User: How does a nanobody grip a mostly helical surface where long, charged side chains lie among hydrophobic ones? The target is an FMN-binding domain-containing protein from Cetobacterium.

Target: MKKILIFSFLISTLTFSSESIGVGKDDKYGYEIKLKLEKDSNGKIKNIEILEDNTKKSISRKALPKLIAEAKIKNSADIDSIAGATYTSDVFKKALKAALENTK

Starting nanobody: EVQLVESGGGLVQAGGSLRLSCAASGSDADLILSRWYRQAPGKQRELVASITFLGSTLYVDSVKGRFTISRDNAENTLYLQMNSLKPEDTAVYYCWDERYGTGPEDYWGQGTQVTVSS

The predicted pose of the binder on its target:
């Protein structure tokens, strides 16, 4: 009985999350990051999924988790860059800013 | 992969202080998004505080002003300074770190008991 009610709450739109897509590109090397942003019902950043990343993977593998964590805690694209990963950081911030501004 | 080991728990009188530590070890032991959770007997595990690699913090209201989360990146160690302890703070305290590989991955410590007596 209660498990059926739990399923109904999960399908219900009473608590609504939103998703948006953001793309960021750098001006110098053609680096691009595409991400999916999910917000919870309070408008807080819930999840950031990297959909495409054509930056240097040896750098982004370490930098992106740190940038995602920072964005989640600050609930913002206005975050500090990771030392040694300036281009990855800038492209990520642009992608996240675009996703945040895509407010349908 | 990362192993997390908590220490510093114990019995303390109300109004007292404890400092919890969580040492990260293993390959690629960088702490990324770290949290302290706690679980009192018969209750669900609850968030206490979060800290990022860059040092940004977040606290739940019940511990603001009393608890301080911090980290030592050179030692890959997470800390929780707990001041003005109350009996309501009695719980097993767990450290936690979220990592990304092929998807979100998280790691838990085994927990350390904190008991606050009146």
């Amino acid at each position: 009985m209660k498990k059926i009610l739990i399923f109904s709450f999960l399908i219900s739109t009473l608590t609504f999350s939103s998703e948006s897509i953001g793309v960021g590109k750098d001006d110098k090397y053609g680096y691009e990051i595409k991400l999916k942003l999910e917000k919870d019902s309070n408008g807080k950043i819930k999840n950031i999924e990297i959909l495409e990343d054509n930056t240097k993977k040896s750098i982004s593998r370490k930098a992106l988790p740190k940038l995602i964590a920072e964005a989640k805690i600050k609930n913002s694209a206005d975050i500090d860059s990771i030392a040694g990963a300036t281009y990855t950081s800038d492209v990520f911030k642009k992608a996240l800013k675009a996703a945040l501004e895509n407010t349908k | 992969e990362v192993q997390l080991v908590e220490s510093g728990g114990g019995l303390v009188q109300a109004g007292g202080s404890l400092r919890l530590s969580c040492a990260a070890s293993g390959s690629d032991a960088d702490l990324i998004l770290s949290r302290w959770y706690r679980q009192a007997p018969g209750k669900q595990r609850e968030l206490v505080a979060s800290i990022t690699f860059l040092g940004s913090t977040l606290y739940v209201d019940s511990v603001k002003g009393r608890f301080t989360i911090s980290r030592d990146n050179a030692e890959n160690t997470l800390y929780l300074q707990m001041n003005s302890l109350k009996p309501e703070d009695t719980a097993v305290y767990y450290c936690w770190d979220e990592r990304y590989g092929t998807g979100p991955e998280d790691y838990w410590g085994q927990g350390t008991q904190v008991t606050v007596s009146s």

Model: It has to cover greasy patches without burying charges unpaired. All structures and binding effects here are computed predictions, not experimental findings. Numbering is sequential along each chain rather than by an antibody scheme. Each candidate carries substitutions in the nanobody and is compared with the template, the best design so far.

User: Does binding get better or worse with E98F and Y100N in CDR3?

Model: Worse, the predictions say. Glu98 forms a salt bridge with target Lys72, while Phe98 finds no steady partner. Tyr100 rests against target Pro65 and Ile68, while the smaller Asn100 only grazes Arg61 and Pro65. Either loss could be responsible.

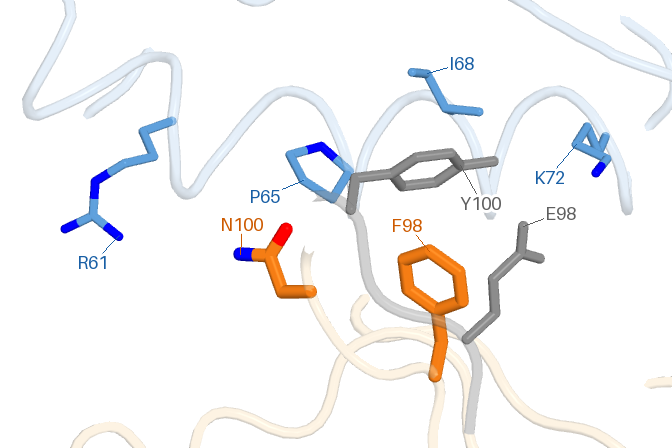
Y100N and E98F near target Arg61, Pro65, Ile68 and Lys72, with old side chains gray, new ones orange and target residues blue. Here and below, any dashes link polar atoms that lie close in one sampled model; a bond that most other predictions lack is treated as absent in the text.

User: Can T52I in CDR2 be regarded as beneficial?

Model: No, it is predicted to be strongly detrimental. Thr52 lies against target Ala69 and Ile73 and hydrogen-bonds to Glu70. Isoleucine is larger and lacks the hydroxyl, which may explain why no reliable complex emerges.

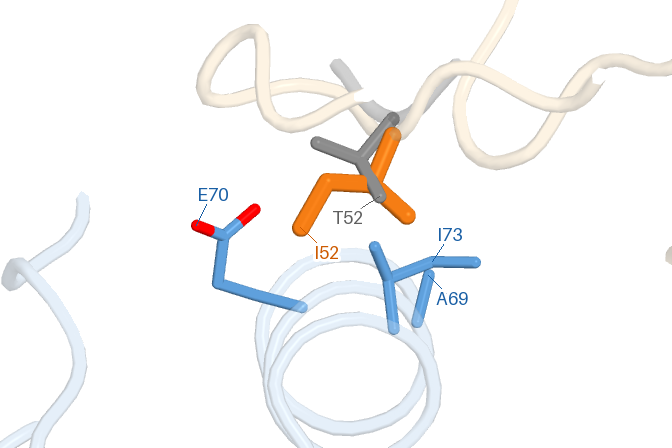
T52I laid onto the template's pose, with target Ala69, Glu70 and Ile73.

User: What does T52S do to binding?

Model: Nothing notable; predicted binding holds steady. Serine loses the contact with target Ile73 but keeps Ala69 and the hydrogen bond to Glu70, suggesting that the hydroxyl matters more than the methyl. The template keeps threonine.

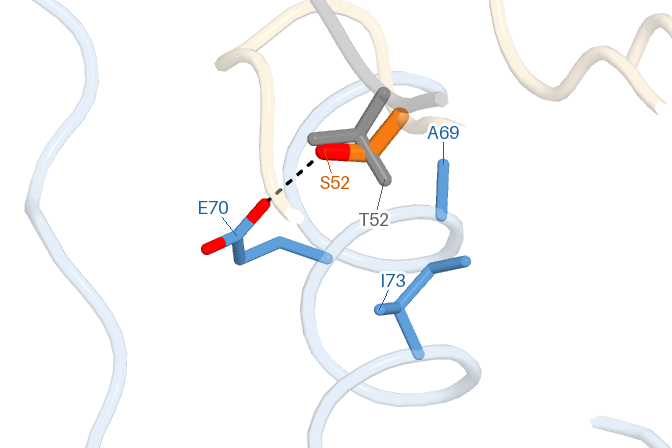
T52S with target Ala69, Glu70 and Ile73.

User: Is binding better or worse with L31F in CDR1 and E105R in CDR3?

Model: Better, by prediction, so this becomes the template. Neither original residue touches the target steadily; Phe31 only brushes its Lys66, and Arg105 has no steady partner. Elsewhere, nanobody Phe53, Leu58 and Tyr100 gain target Ile82, Ile73 and Arg61 respectively, while contacts with Ala69, Ile68 and Lys72 lapse. The interface seems to resettle, but neither substitution can be credited alone.

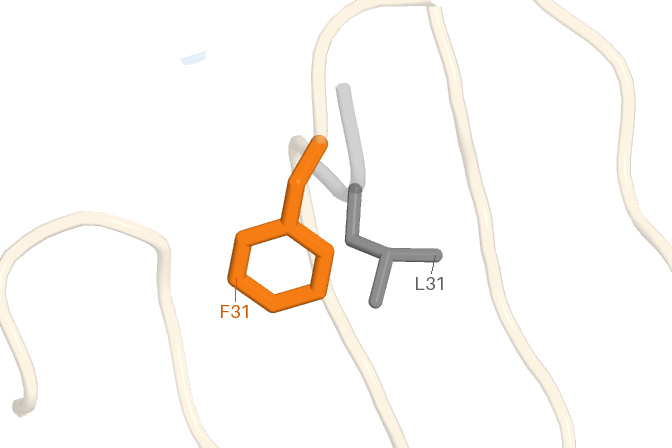
L31F, with no target residue close enough to draw.

User: Can P104I with D106E, both in CDR3, be considered beneficial?

Model: Yes, the pair is predicted to help, and both enter the template. Pro104 has no steady contact, whereas Ile104 settles against target Pro65, a natural hydrophobic partner. Position 106 makes no steady contact with either acid. The new packing is a plausible cause, though it is not isolated.

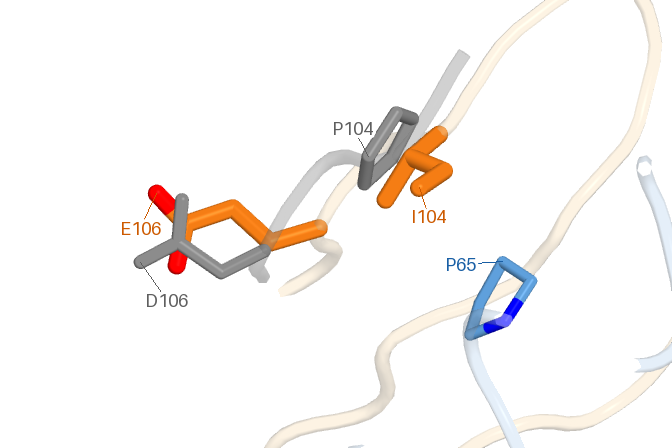
P104I and D106E with target Pro65.

User: What do D30I and F31Y in CDR1 do?

Model: They greatly weaken predicted binding. Asp30 forms a salt bridge with target Lys66, while Ile30 leans on Lys62 instead. Tyr31 grazes Lys66 just as Phe31 does, so the lost charge pair is the likelier cause.

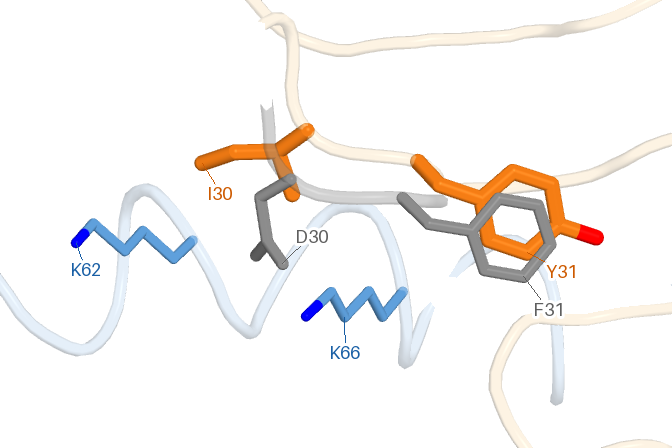
D30I and F31Y with target Lys62 and Lys66.

User: Does binding improve or worsen with F31E in CDR1 and S50Q in CDR2?

Model: It is predicted to worsen sharply, with no dependable docking. Phe31 and Ser50 only skim target Lys66 and Ile73 respectively. Glutamine may crowd the interface, or glutamate may unsettle CDR1; the contacts cannot say.

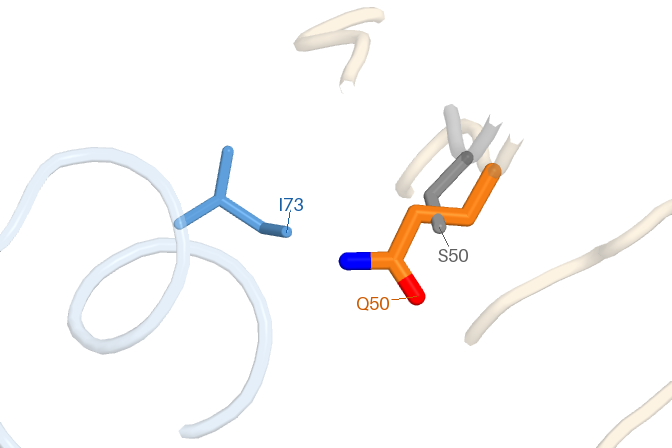
S50Q with target Ile73.

User: Can D30Y in CDR1 with F53W in CDR2 be regarded as helpful?

Model: No, the pair is predicted to be detrimental. Tyr30 packs and hydrogen-bonds with target Lys62, giving up the salt bridge to Lys66. Phe53 covers target Lys66 and Ile82, while Trp53 retains only Lys66. Both changes may cost something.

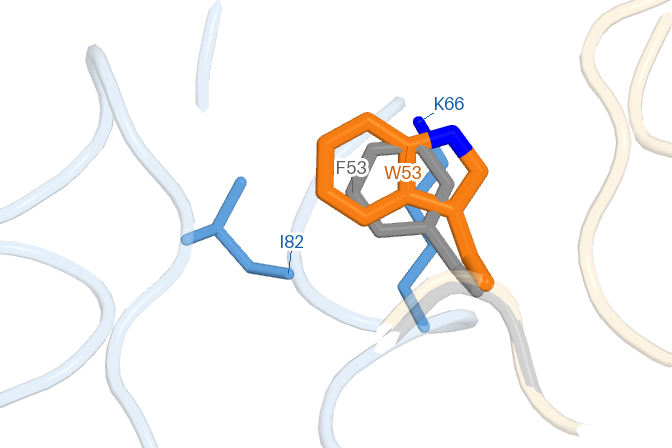
F53W with target Lys66 and Ile82.

User: What do T52H in CDR2 and Y100W in CDR3 do?

Model: They severely weaken predicted binding, leaving no trustworthy arrangement. In the template, Thr52 bonds to target Glu70 and touches Ile73, while Tyr100 lies against Arg61 and Lys62. Both replacements are bulkier, and histidine may not fit where threonine and serine do.

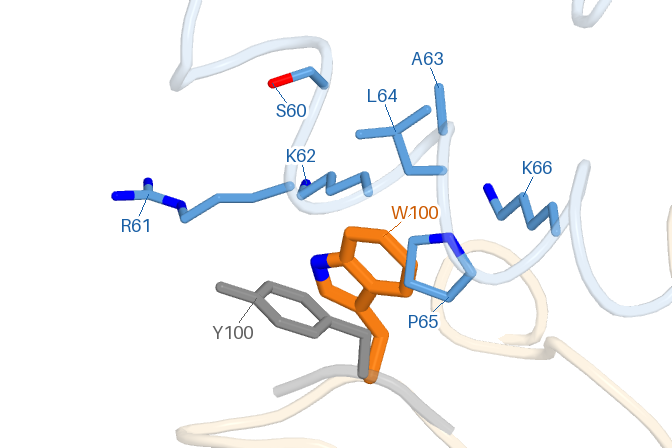
Y100W laid onto the template's pose, with target residues Ser60 through Lys66.

User: Is binding better or worse with D30F and I32L in CDR1?

Model: Much worse, as modelled. Leu32 keeps isoleucine's contacts with target Pro65 and Lys66, but Phe30 exchanges the Lys66 salt bridge for packing on Lys62. Nanobody Phe53, Tyr100 and Ile104 also lose contacts. Removing Asp30 again accompanies a decline, though never as the only change.

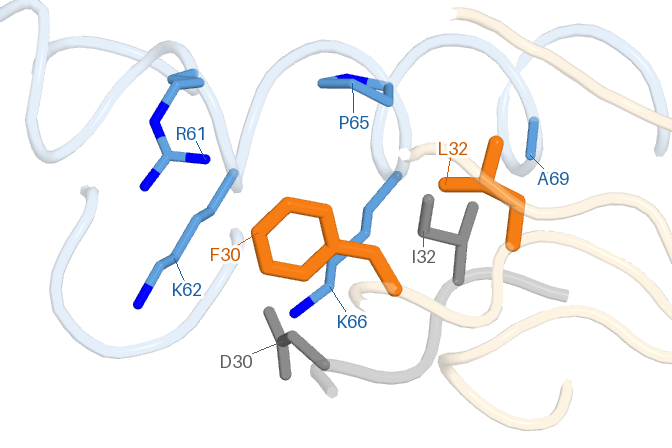
I32L and D30F with target Lys62, Pro65 and Lys66.

User: Can F53W alone be considered beneficial?

Model: No, it is predicted to be detrimental. Tryptophan here touches target Lys66 and Ile82, just as phenylalanine does, so the contacts leave the decline unexplained. The larger ring may fit less comfortably.

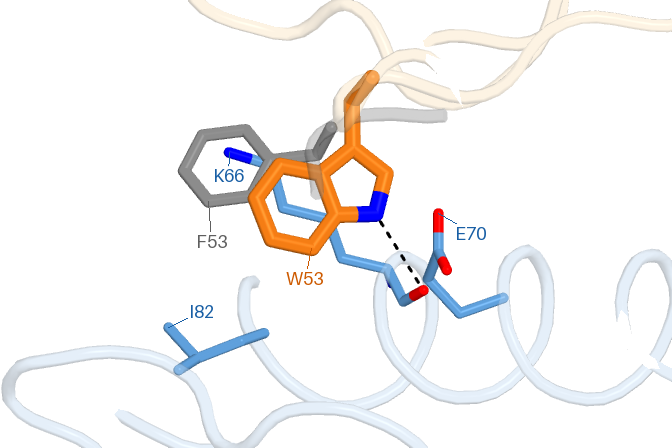
F53W with target Lys66, Glu70 and Ile82.

User: What does Y100I in CDR3 do to binding?

Model: It strengthens predicted binding and joins the template. Like tyrosine, isoleucine packs against target Arg61 and Lys62, whose long carbon stems can suit a hydrophobic partner. The backbone of nanobody Gly101 now also hydrogen-bonds to Arg61, perhaps because the compact side chain lets the loop settle closer.

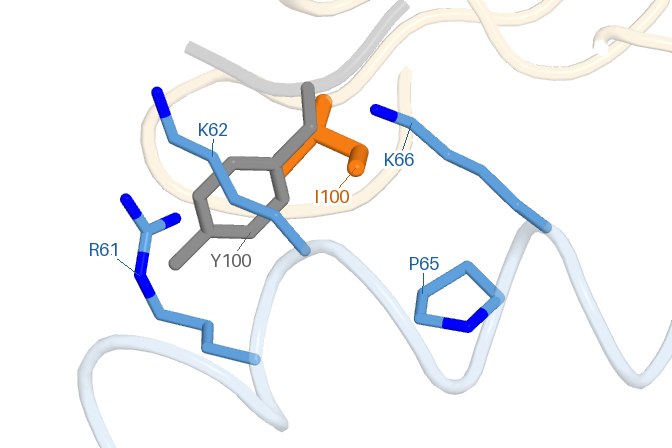
Y100I with target Arg61, Lys62, Pro65 and Lys66.

User: Does binding get better or worse with I100P?

Model: Worse, according to the predictions. Proline loses the packing on target Arg61 and Lys62, and the hydrogen bond from nanobody Gly101 disappears. Its ring probably offers too little reach and constrains the loop.

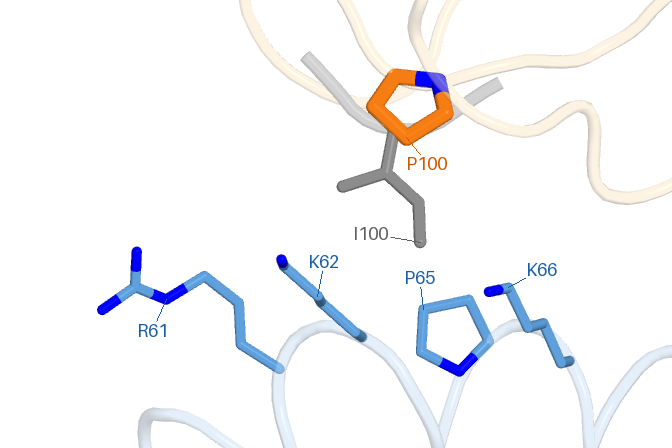
I100P with target Arg61, Lys62, Pro65 and Lys66.

User: Can E98L in CDR3 be regarded as beneficial?

Model: No, it is predicted to be inconsequential and is not kept. In this template Glu98 no longer pairs with target Lys72, and leucine finds no steady partner either.

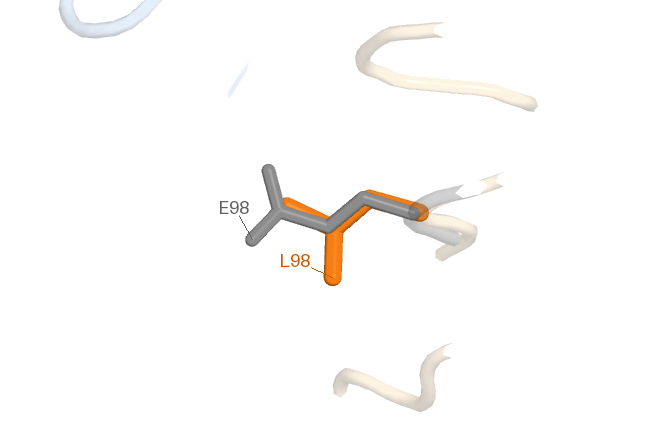
E98L, with no target residue near enough to show.

User: What does S56I in CDR2 do?

Model: It greatly weakens predicted binding, and no convincing complex forms. Ser56 hydrogen-bonds to target Glu70 and lies against Lys74. As at position 52, isoleucine removes a hydroxyl and adds bulk, probably a poor match for that carboxylate.

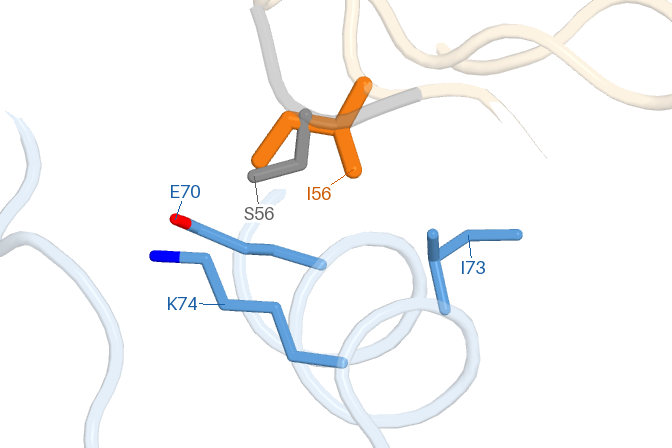
S56I laid onto the template's pose, with target Glu70, Ile73 and Lys74.

User: Is binding better or worse with L58D in CDR2 and T102D in CDR3?

Model: Worse, in the predictions. Asp58 still touches target Ile73 but puts a charge where leucine offers a hydrophobic surface. Thr102 has no steady contact, and Asp102 just reaches target Arg61. This pair alone cannot assign the loss.

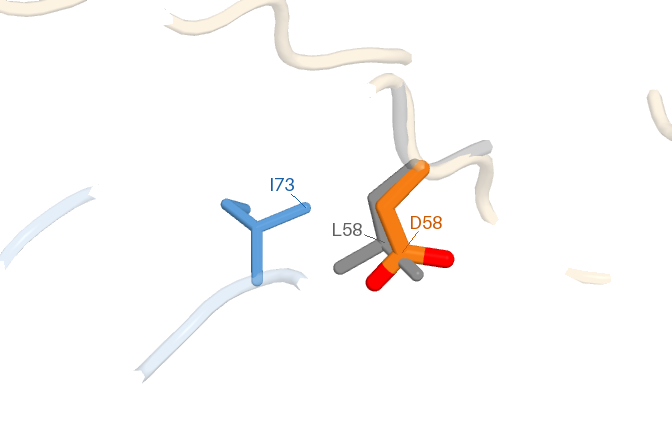
L58D with target Ile73.

User: Can E98L with T102D be considered helpful?

Model: No, the predicted effect is negligible, so the template stays. Position 98 still lacks a steady partner, and Asp102 only brushes target Arg61, forming no salt bridge despite the opposite charges.

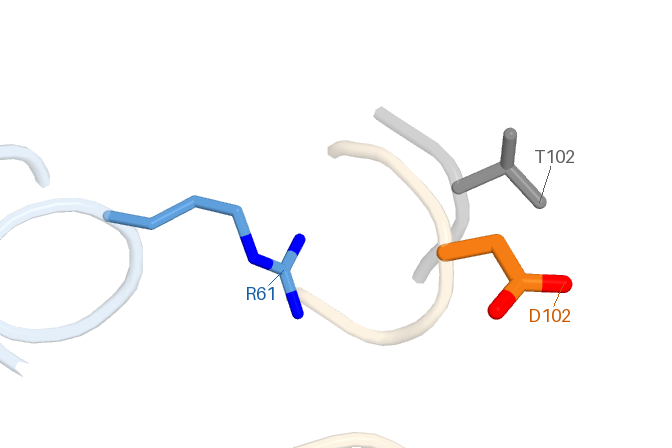
T102D with target Arg61.

User: What does L58D do by itself?

Model: Nothing notable; predicted binding holds steady, and leucine stays. Both side chains touch target Ile73, so this position apparently need not be hydrophobic. Since T102D is also tolerated alongside E98L, the earlier loss may come from combining the two aspartates, though the contacts do not show why.

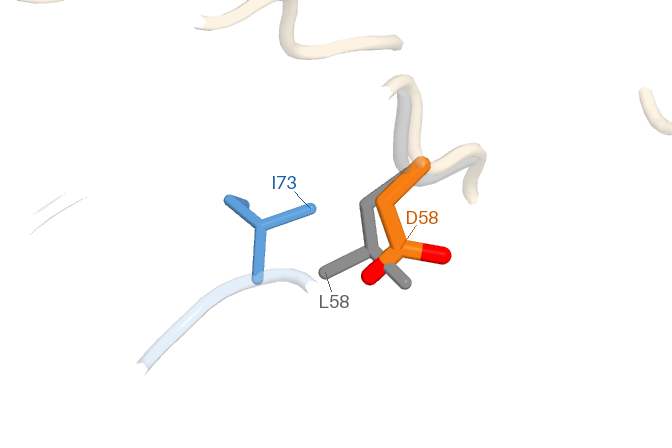
L58D with target Ile73.

User: Does binding improve or worsen with S50R and F53V in CDR2?

Model: It is predicted to worsen greatly, with no reliable bound structure. Arginine brings bulk and charge where Ser50 skims target Ile73, and valine removes the ring spanning target Lys66 and Ile82. Either could disrupt the fit.

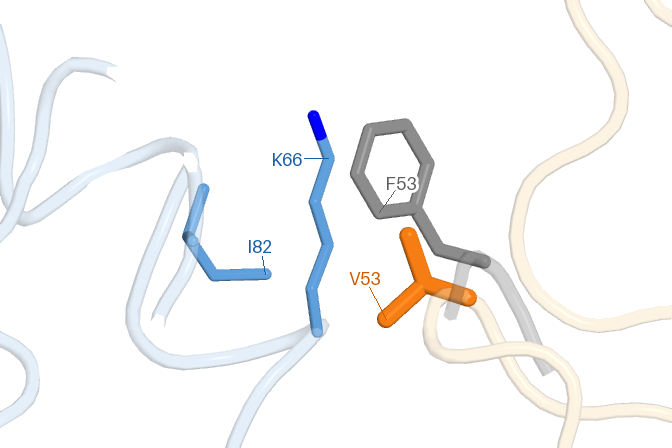
F53V laid onto the template's pose, with target Lys66 and Ile82.

User: Which design comes out best, and what does this target want?

Model: The best carries L31F, Y100I, P104I, E105R and D106E. It is predicted to bind far better than the start, with a confidently modelled interface.

Final nanobody: EVQLVESGGGLVQAGGSLRLSCAASGSDADFILSRWYRQAPGKQRELVASITFLGSTLYVDSVKGRFTISRDNAENTLYLQMNSLKPEDTAVYYCWDERIGTGIREYWGQGTQVTVSS

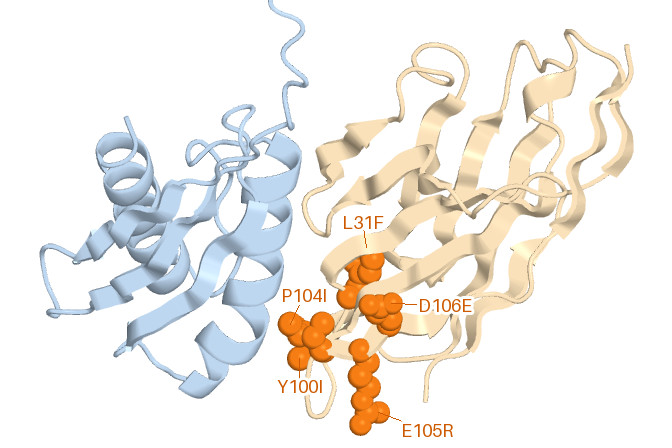
The final complex, with the target pale blue, the nanobody pale orange and side chains differing from the start as orange spheres.

Model: The predictions favor small hydroxyl side chains facing target Glu70: threonine or serine at nanobody position 52, and serine at 56. Hydrophobic residues surround them, with Phe53 on target Lys66 and Ile82, Leu54 on Glu70, Asp80 and Ile82, and Ile32 on Pro65 and Lys66. In CDR3 they favor Ile100 against target Arg61 and Lys62, with the Gly101 backbone bonding to Arg61, and probably Ile104 against Pro65. Nanobody positions 58 and 98 are more tolerant.

They disfavor isoleucine at 52 or 56, tryptophan at 53 and proline at 100. Replacing Asp30 or enlarging Ser50 also looks risky, although both are seen only in paired substitutions, and Asp30's salt bridge is not among the final design's predicted contacts.